Nanobody design against a HicA family toxin

The target is a HicA family toxin from a type II toxin-antitoxin system of an uncultured Fenollaria species. The site combines an exposed β-strand, which includes a histidine, an arginine and an aspartate, with a neighboring helix rich in acidic residues. The binder is a nanobody of 125 residues.

Target sequence: MSKKDKLIKKLRNQPNGMSPEEMEQILVYIGYEFRNQVGSHRHFVRIVNGRQHRFDLLMNKNPVKRYLVDDLLEIIEGE

Starting binder: DVQLVESGGGLVQPGGSLRLSCAASGRTISGYTMGWFRQAPGKEREFVVAISGYGNPNDAVSLEGRFTISRDNAKNTVYLQINSLRPEDTAVYYCASRPRYLGGRREEPDGYDYWGQGTLVTVSS

Modelled complex:
């Protein structure tokens, strides 16, 4: 099982225990690129079929707020 | 395009309850995060609660447990149950939907792309 697969499995099975760094690793694994940071918010972008998909990750809470996990799961499961 | 229409607002006594509805048209709400915001006179629009398109109902309750969001995808409708109403809950309540591929900013108004016109809730003193 790849490091990517292990992290995504953790996202599904331990949604309340995700660190900001683990979330960022998943974003990069699924094709997001870091764009910029404003305060504690890191902004990520990927292009899918000519459309910009954005993710705004708050870096100063560990574990991350649950809605950030839910947002990432919605993105992954909608693919 | 999605159109959102809120209803169910009105005048209530302190300690009372209301159930607000948000009827969506133009597209299914299934799979989209939906949220409720409110705006009291002279104040900025503030986040109340949201429910993910992922379908986890545990996201659906505010920190104090007084506000509960729910969804009925078959009716293309979102609900807000407001309990133990207080005069400070007086506001226009807005339903909103998020873009499907937007992450983060769930509690911020600029994280939502479609908005209803609002329904007024007035809690008498």
């Amino acid at each position: 099982m790849s490091k990517k697969d292990k992290l995504i499995k953790k996202l599904r099975n331990q949604p309340n225990g995700m660190s900001p760094e683990e979330m960022e690793q998943i974003l990069v694994y699924i094709g997001y690129e870091f764009r910029n940071q404003v305060g504690s918010h890191r902004h990520f972008v990927r292009i899918v079929n000519g459309r910009q998909h954005r993710f705004d990750l708050l870096m100063n809470k560990n574990p991350v707020k649950r809605y950030l996990v839910d947002d990432l799961l919605e993105i992954i499961e909608g693919e | 395009d999605v159109q959102l229409v809120e209803s169910g607002g009105g005048l209530v006594q302190p300690g009372g309850s209301l159930r607000l509805s948000c009827a969506a048209s133009g597209r299914t709400i299934s799979g989209y995060t939906m949220g409720w915001f409110r705006q009291a006179p002279g104040k900025e629009r503030e986040f109340v609660v949201a429910i993910s398109g992922y379908g986890n109902p545990n996201d659906a309750v505010s920190l104090e447990g007084r506000f509960t969001i729910s969804r009925d995808n078959a009716k293309n409708t979102v609900y807000l149950q407001i309990n133990s109403l207080r005069p400070e809950d007086t506001a226009v309540y807005y339903c909103a939907s998020r873009p499907r591929y937007l992450g983060g900013r769930r509690e911020e108004p600029d994280g939502y792309d479609y908005w209803g016109q609002g329904t007024l809730v007035t809690v008498s003193s």

Nothing here was tested in the laboratory: the structures and all effects on binding are a model's predictions. Residues are numbered sequentially along each chain, without an antibody numbering scheme. Each step mutates the baseline, the best binder up to that point, and a variant is carried forward only if it improves on it.

Step 1. Glu107→Trp replaces a CDR3 residue that only grazes target Lys65 and Tyr67. For this variant, predicted affinity falls sharply relative to the baseline. The model cannot place it reliably on the target. Such light contacts hardly explain the loss, although a bulky indole may fit poorly where a carboxylate lay near a lysine.

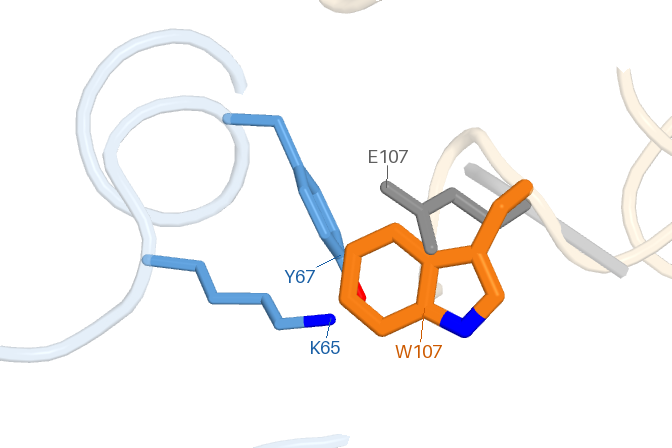
Glu107→Trp overlaid on the baseline pose near target Lys65 and Tyr67, with the old side chain gray, the new one orange and target residues blue. Dashes in these pictures mark polar contacts in a single prediction; the text goes by what most predictions agree on, which may be fewer bonds.

Step 2. Arg106→Phe alters a CDR3 side chain resting against target Tyr67. The mutation probably impairs binding severely, and no dependable complex emerges. Phenylalanine could in principle stack with a tyrosine, but it removes a positive charge near target Asp70 and Asp71, which may matter more.

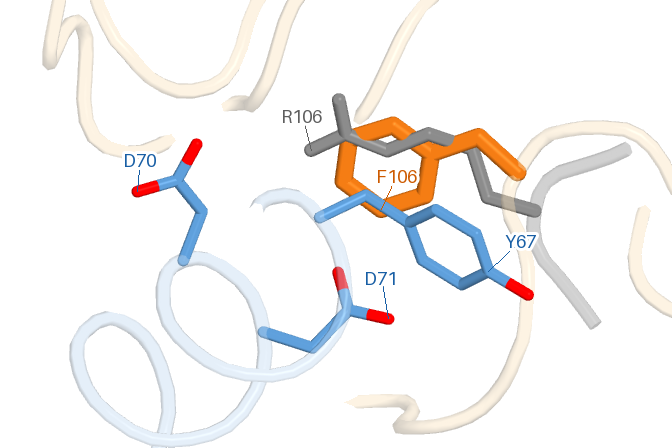
Arg106→Phe overlaid on the baseline pose near target Tyr67, Asp70 and Asp71.

Step 3. Asn56 in CDR2 brushes target Arg66, while Arg105 in CDR3 forms a salt bridge with target Asp56. The binder is modified through Asn56→Tyr/Arg105→Tyr, and its predicted affinity holds steady, so the baseline stays. Tyr56 lies against target Arg66. Tyr105 hydrogen-bonds to target His43 and contacts target Arg54, Phe55 and Asp56. These gains, with new contacts to the acidic helix elsewhere, may offset the lost salt bridge, but the two mutations cannot be judged separately.

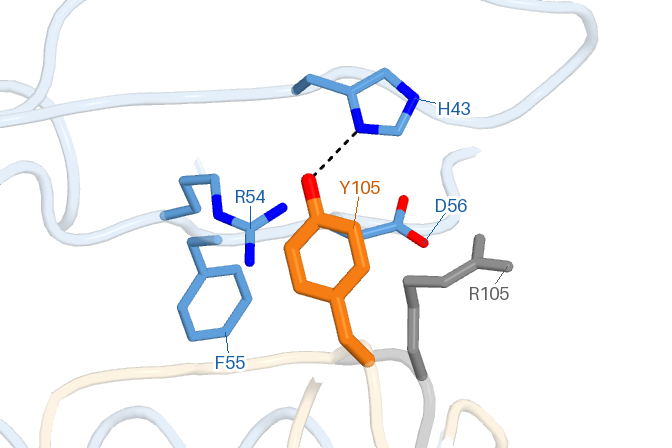
Arg105→Tyr with target His43, Arg54, Phe55 and Asp56.

Step 4. Thr33 in CDR1 hydrogen-bonds to target Glu74. With Thr33→Pro, the binder is expected to bind about as well as before. Proline still touches the glutamate but cannot donate a hydrogen bond, which suggests that this bond is dispensable.

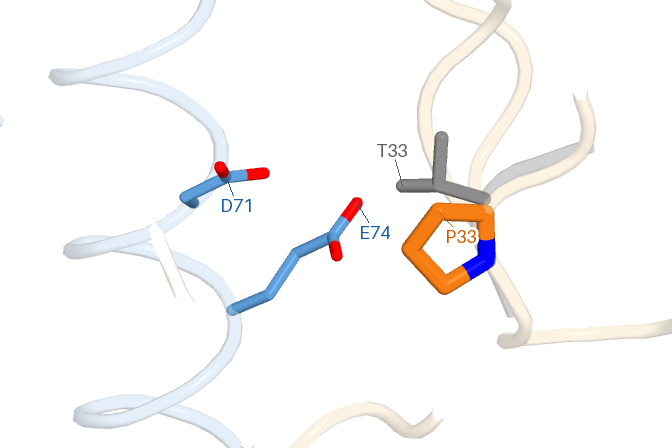
Thr33→Pro with target Asp71 and Glu74.

Step 5. Thr33→Tyr changes the same partner of target Glu74. The variant's engagement with the target likely fades markedly, and its position becomes uncertain. Since compact proline is tolerated, the probable difficulty is the size of the aromatic ring so close to the helix.

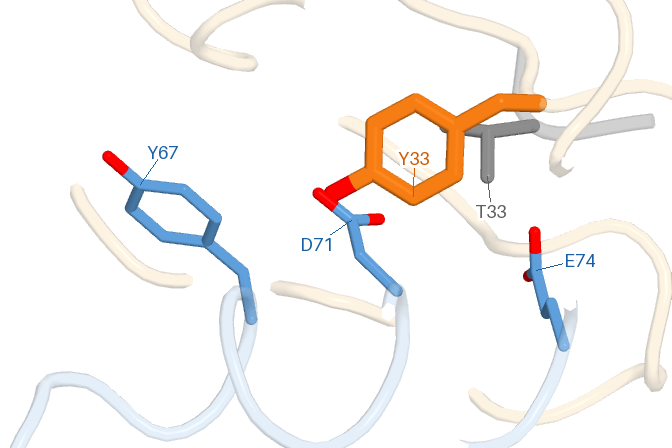
Thr33→Tyr overlaid on the baseline pose near target Tyr67, Asp71 and Glu74.

Step 6. Leu102→Val shortens a CDR3 side chain that leans on target Arg54. Against the baseline, predicted binding is a tie. Valine scarcely reaches the arginine, so close side-chain packing here appears to contribute little.

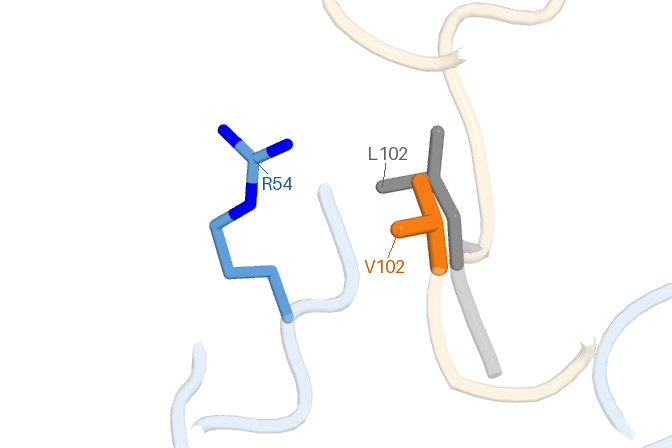
Leu102→Val with target Arg54.

Step 7. Ser52→Arg replaces a small CDR2 residue in contact with target Asp70. Computed affinity for the target drops steeply, and the model finds no trustworthy arrangement. A positive charge might seem to suit an acidic helix, but there is probably too little room for so long a side chain.

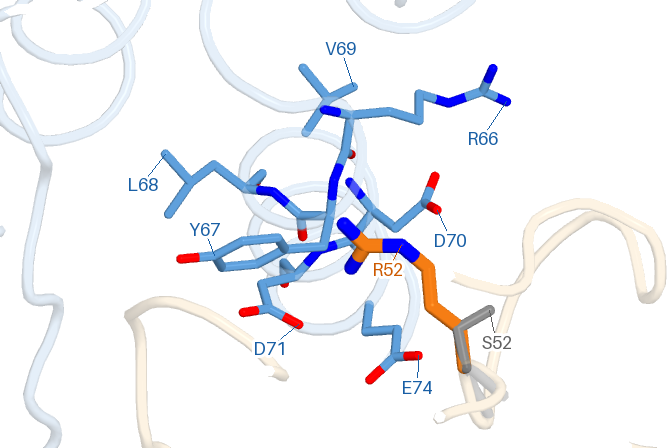
Ser52→Arg overlaid on the baseline pose near target Tyr67, Asp70, Asp71 and Glu74.

Step 8. Tyr101→Pro/Gly104→Ser changes two CDR3 residues: the tyrosine lies against target His53, and the glycine's backbone hydrogen-bonds to target Asp71. The pair probably weakens binding greatly, leaving no reliable pose. Both mutations restrict the backbone of a loop that pairs with the target's strand, and this step alone cannot apportion the loss.

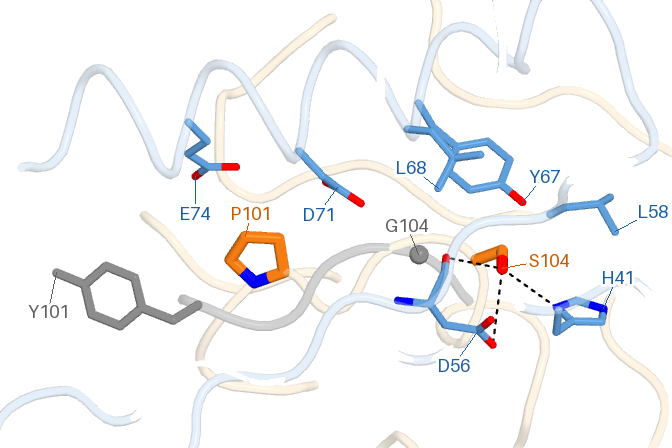
Tyr101→Pro/Gly104→Ser, with target residues including Asp56, Tyr67, Asp71 and Glu74.

Step 9. Tyr101→Trp enlarges the ring that meets target His53. The binder's modelled affinity is essentially unchanged, and tyrosine is retained. Tryptophan keeps the histidine contact, reaches target Arg51 and makes a backbone hydrogen bond with target Arg54. The position seems to accept either aromatic residue, with no evident reward for the extra contacts.

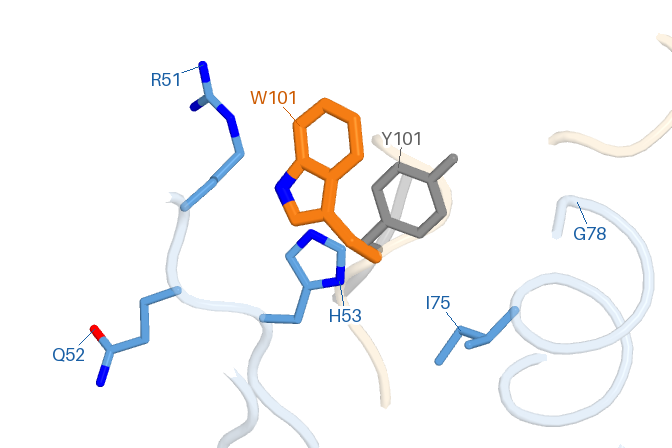
Tyr101→Trp with target Arg51, Gln52, His53 and Ile75.

Step 10. Tyr101→Pro now replaces the ring beside target His53 without any accompanying mutation. The binder ends up binding far worse in the prediction, with no well-defined complex. Proline removes the aromatic surface and the backbone NH, either of which could unsettle the loop along the strand. It suffices to account for step 8, leaving the effect of Ser104 unknown.

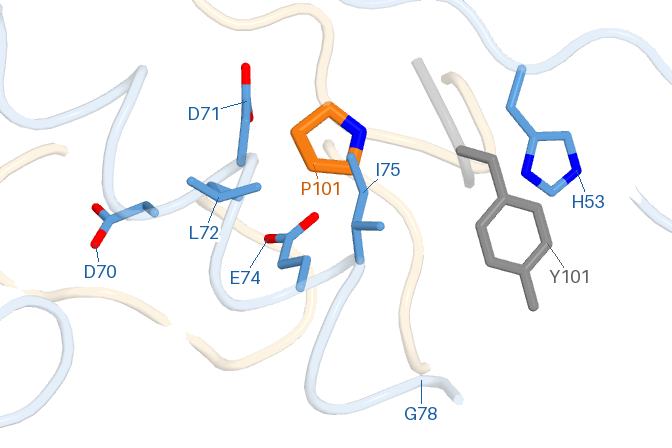
Tyr101→Pro overlaid on the baseline pose near target His53, Asp71, Glu74 and Ile75.

Step 11. Gly31→Asp/Gly103→Leu adds side chains at two glycines. Gly31 in CDR1 skims target Glu74, and Gly103 in CDR3 pairs, backbone to backbone, with target Arg54 and Asp56. Engagement with the target likely intensifies, and the variant becomes the baseline. Asp31 makes no lasting contact, while Leu103 keeps the backbone pairing and nestles against target Phe55, Asp71 and Ile75.

The pose also shifts. Binder Tyr101 gains a backbone bond to target Arg54, and Arg105 a hydrogen bond to target His41. Binder Thr33 and Gly53 lose their bonds to target Glu74, and Arg98 its salt bridge to target Asp71. The new hydrophobic packing is a tempting explanation, but the gain cannot be assigned to either mutation.

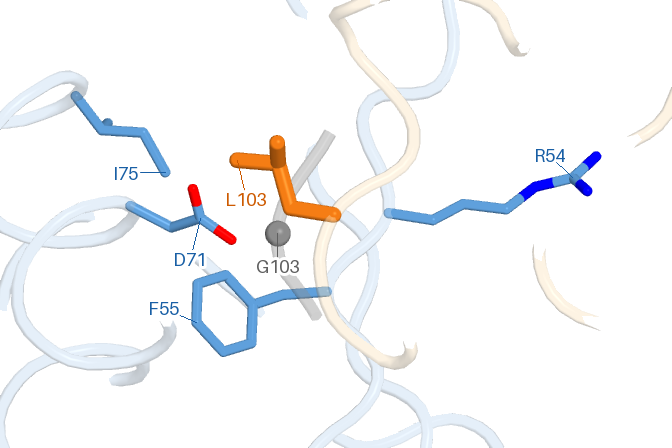
Gly103→Leu with target Arg54, Phe55, Asp71 and Ile75.

Step 12. Pro57→Thr alters a CDR2 residue with no persistent target contact. In predicted binding, the advantage goes to the variant, which becomes the baseline. Threonine also stays clear of the target, but binder Asn58 now meets target Tyr67, and Glu107 settles against target Lys65. The effect is presumably indirect, perhaps because removing proline lets CDR2 relax.

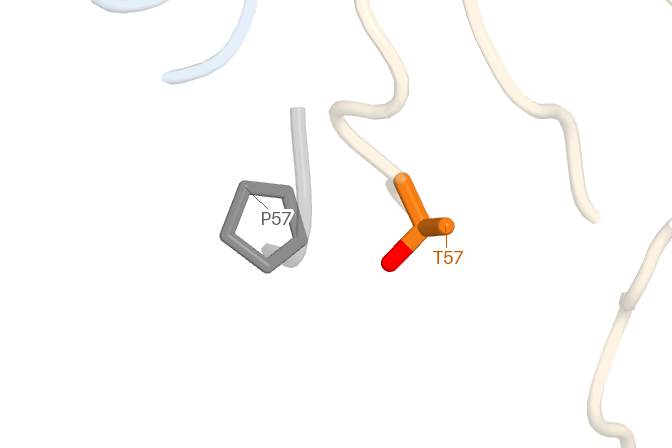
Pro57→Thr with the old binder overlaid on the new pose, where no target residue is close enough to be drawn.

Step 13. Tyr54→Leu/Asn56→Asp changes two CDR2 residues, which contact target Glu74 and Asp70, respectively. Predicted affinity falls far below that of the baseline, and the variant cannot be positioned with confidence. The new aspartate may be repelled by the acidic helix, and leucine lacks tyrosine's broad ring and hydroxyl. Either or both could be responsible.

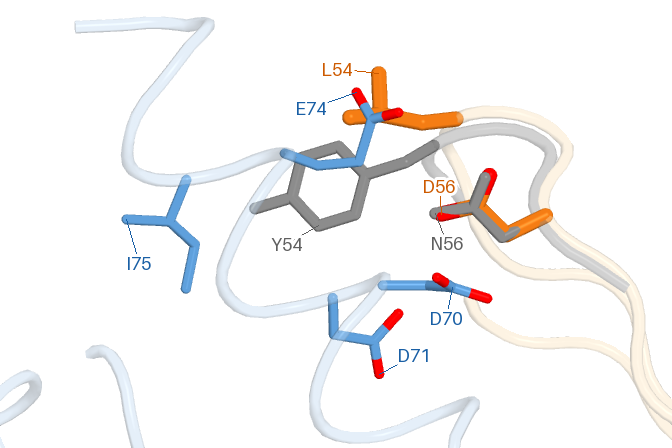
Tyr54→Leu/Asn56→Asp overlaid on the baseline pose near target Asp70, Asp71, Glu74 and Ile75.

Step 14. Arg105→Met replaces a residue that now forms a salt bridge with target Asp56, a hydrogen bond to target His41 and a backbone bond to target Tyr67. The mutation probably impairs binding substantially. Methionine touches both the histidine and the aspartate and keeps the backbone bond, but loses the polar side-chain interactions. Filling the space is apparently insufficient. Tyrosine, tolerated within the pair in step 3, could still form a hydrogen bond.

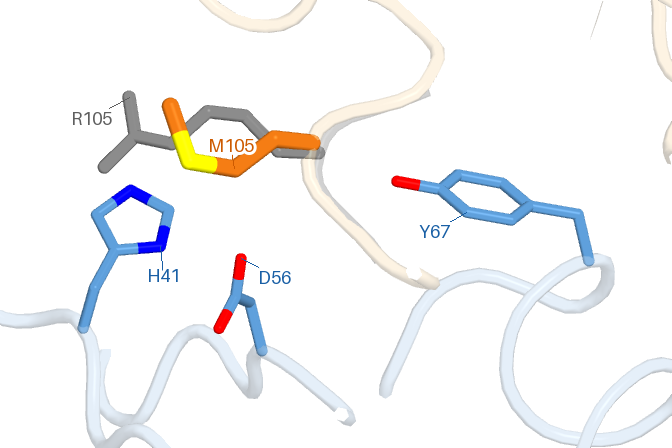
Arg105→Met with target His41, Asp56 and Tyr67.

Step 15. Tyr54→Arg/Arg105→Leu replaces the CDR2 ring beside target Glu74 and the CDR3 partner of target His41 and Asp56. The binder's expected affinity falls heavily, and no convincing pose remains. Leucine, like methionine, cannot make the polar bonds at position 105, which may be explanation enough. The effect of arginine at binder position 54 is unresolved.

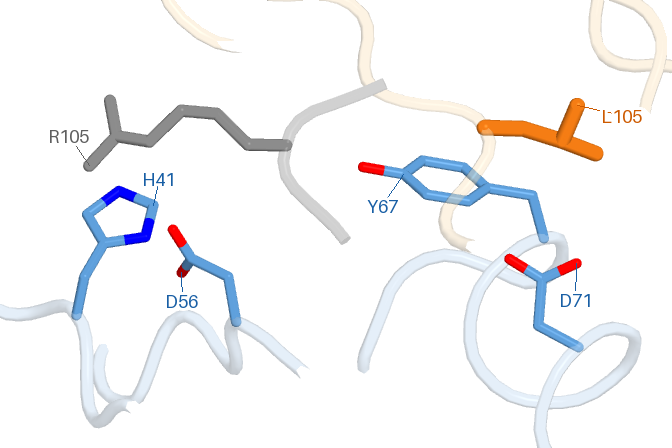
Arg105→Leu overlaid on the baseline pose near target His41, Asp56, Tyr67 and Asp71.

Step 16. Glu107 now forms a salt bridge with target Lys65 and rests against target Tyr67. With Glu107→His, the binder is predicted to bind much worse, and its placement is unreliable. Histidine is polar but offers no negative charge, so the lost ion pair is the likely cause.

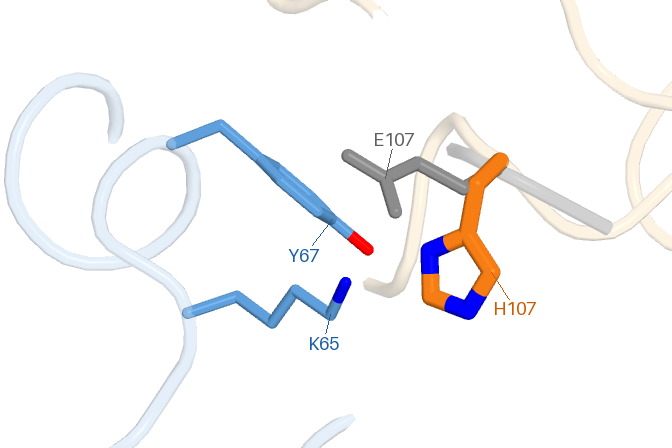
Glu107→His overlaid on the baseline pose near target Lys65 and Tyr67.

Step 17. Glu107→Pro puts a small, rigid residue in place of the same partner of target Lys65 and Tyr67. Engagement likely fades drastically, again without a settled pose. Three very different replacements now share this outcome, which points to the missing carboxylate more than to size, although proline may also distort the loop.

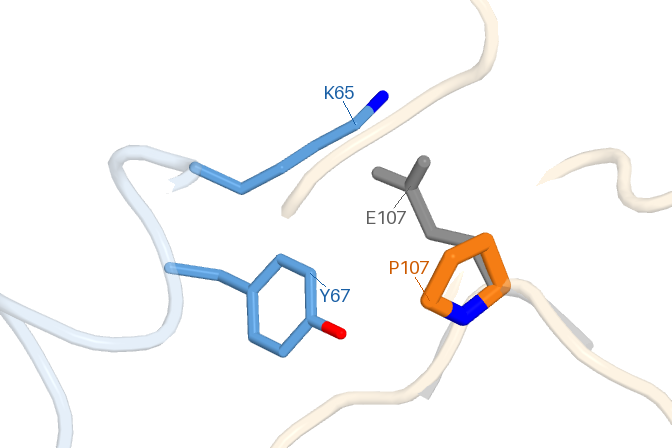
Glu107→Pro overlaid on the baseline pose near target Lys65 and Tyr67.

Step 18. Leu103→Gly removes the side chain that contacts target Phe55, Asp71 and Ile75, restoring the starting residue. The predicted advantage lies with the variant, and it is carried forward. Glycine preserves the backbone pairing with target Arg54 and Asp56. Binder Tyr101 and Arg106 lose backbone bonds to target Arg54 and Tyr67, respectively. In CDR2, however, Ser52 and the backbone of Tyr54 gain hydrogen bonds to target Glu74, and Tyr54 also bonds to the backbone of target Gly78.

Removing the leucine may let CDR2 sit better against the helix. Its packing is apparently unnecessary once Thr57 is present, a caution against crediting it for the gain in step 11.

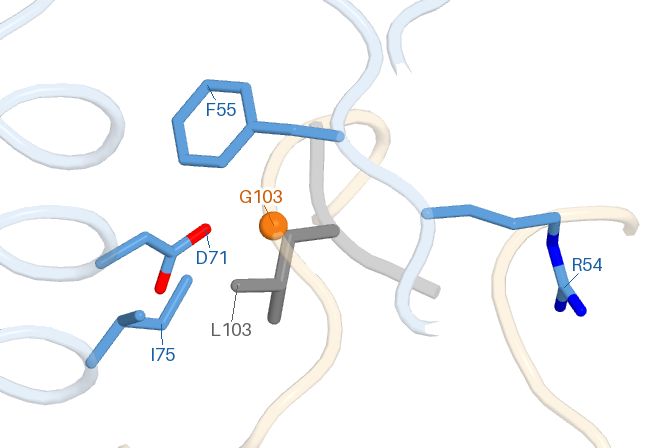
Leu103→Gly with target Arg54, Phe55, Asp71 and Ile75.

The variant from step 18 is the best overall, with a confidently modelled interface and far better predicted binding than the starting binder. It differs from the start only by Gly31→Asp/Pro57→Thr. Neither residue contacts the target steadily, so their influence is probably indirect, and Asp31 is never tested alone.

Final binder: DVQLVESGGGLVQPGGSLRLSCAASGRTISDYTMGWFRQAPGKEREFVVAISGYGNTNDAVSLEGRFTISRDNAKNTVYLQINSLRPEDTAVYYCASRPRYLGGRREEPDGYDYWGQGTLVTVSS

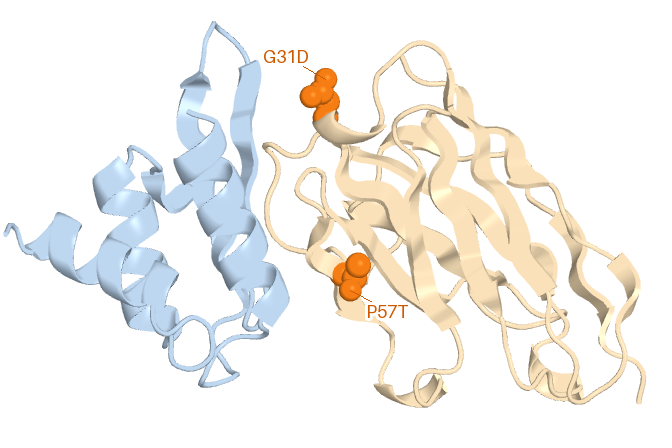
The final complex, with the target pale blue, the binder pale orange and side chains that differ from the start shown as orange spheres.

The predictions favor a binder whose CDR3 pairs with the target's strand, through glycine at position 103 opposite target Arg54 and Asp56. An aromatic residue at 101 suits target His53, while 102 accepts leucine or valine. Charged residues complete this part of the interface: binder Arg105 meets target Asp56, Arg98 and Arg106 meet target Asp71, and Glu107 meets target Lys65. Binder Gly104 adds a backbone bond to target Asp71.

Along the acidic helix, the predictions favor neutral hydrogen-bonding residues in CDR2, with Ser52, Tyr54 and Asn56 gathered around target Glu74, and threonine over proline at 57. They disfavor bulky side chains at binder positions 33 and 52, proline at 101, nonpolar replacements for the arginines at 105 and 106, and loss of the negative charge at 107.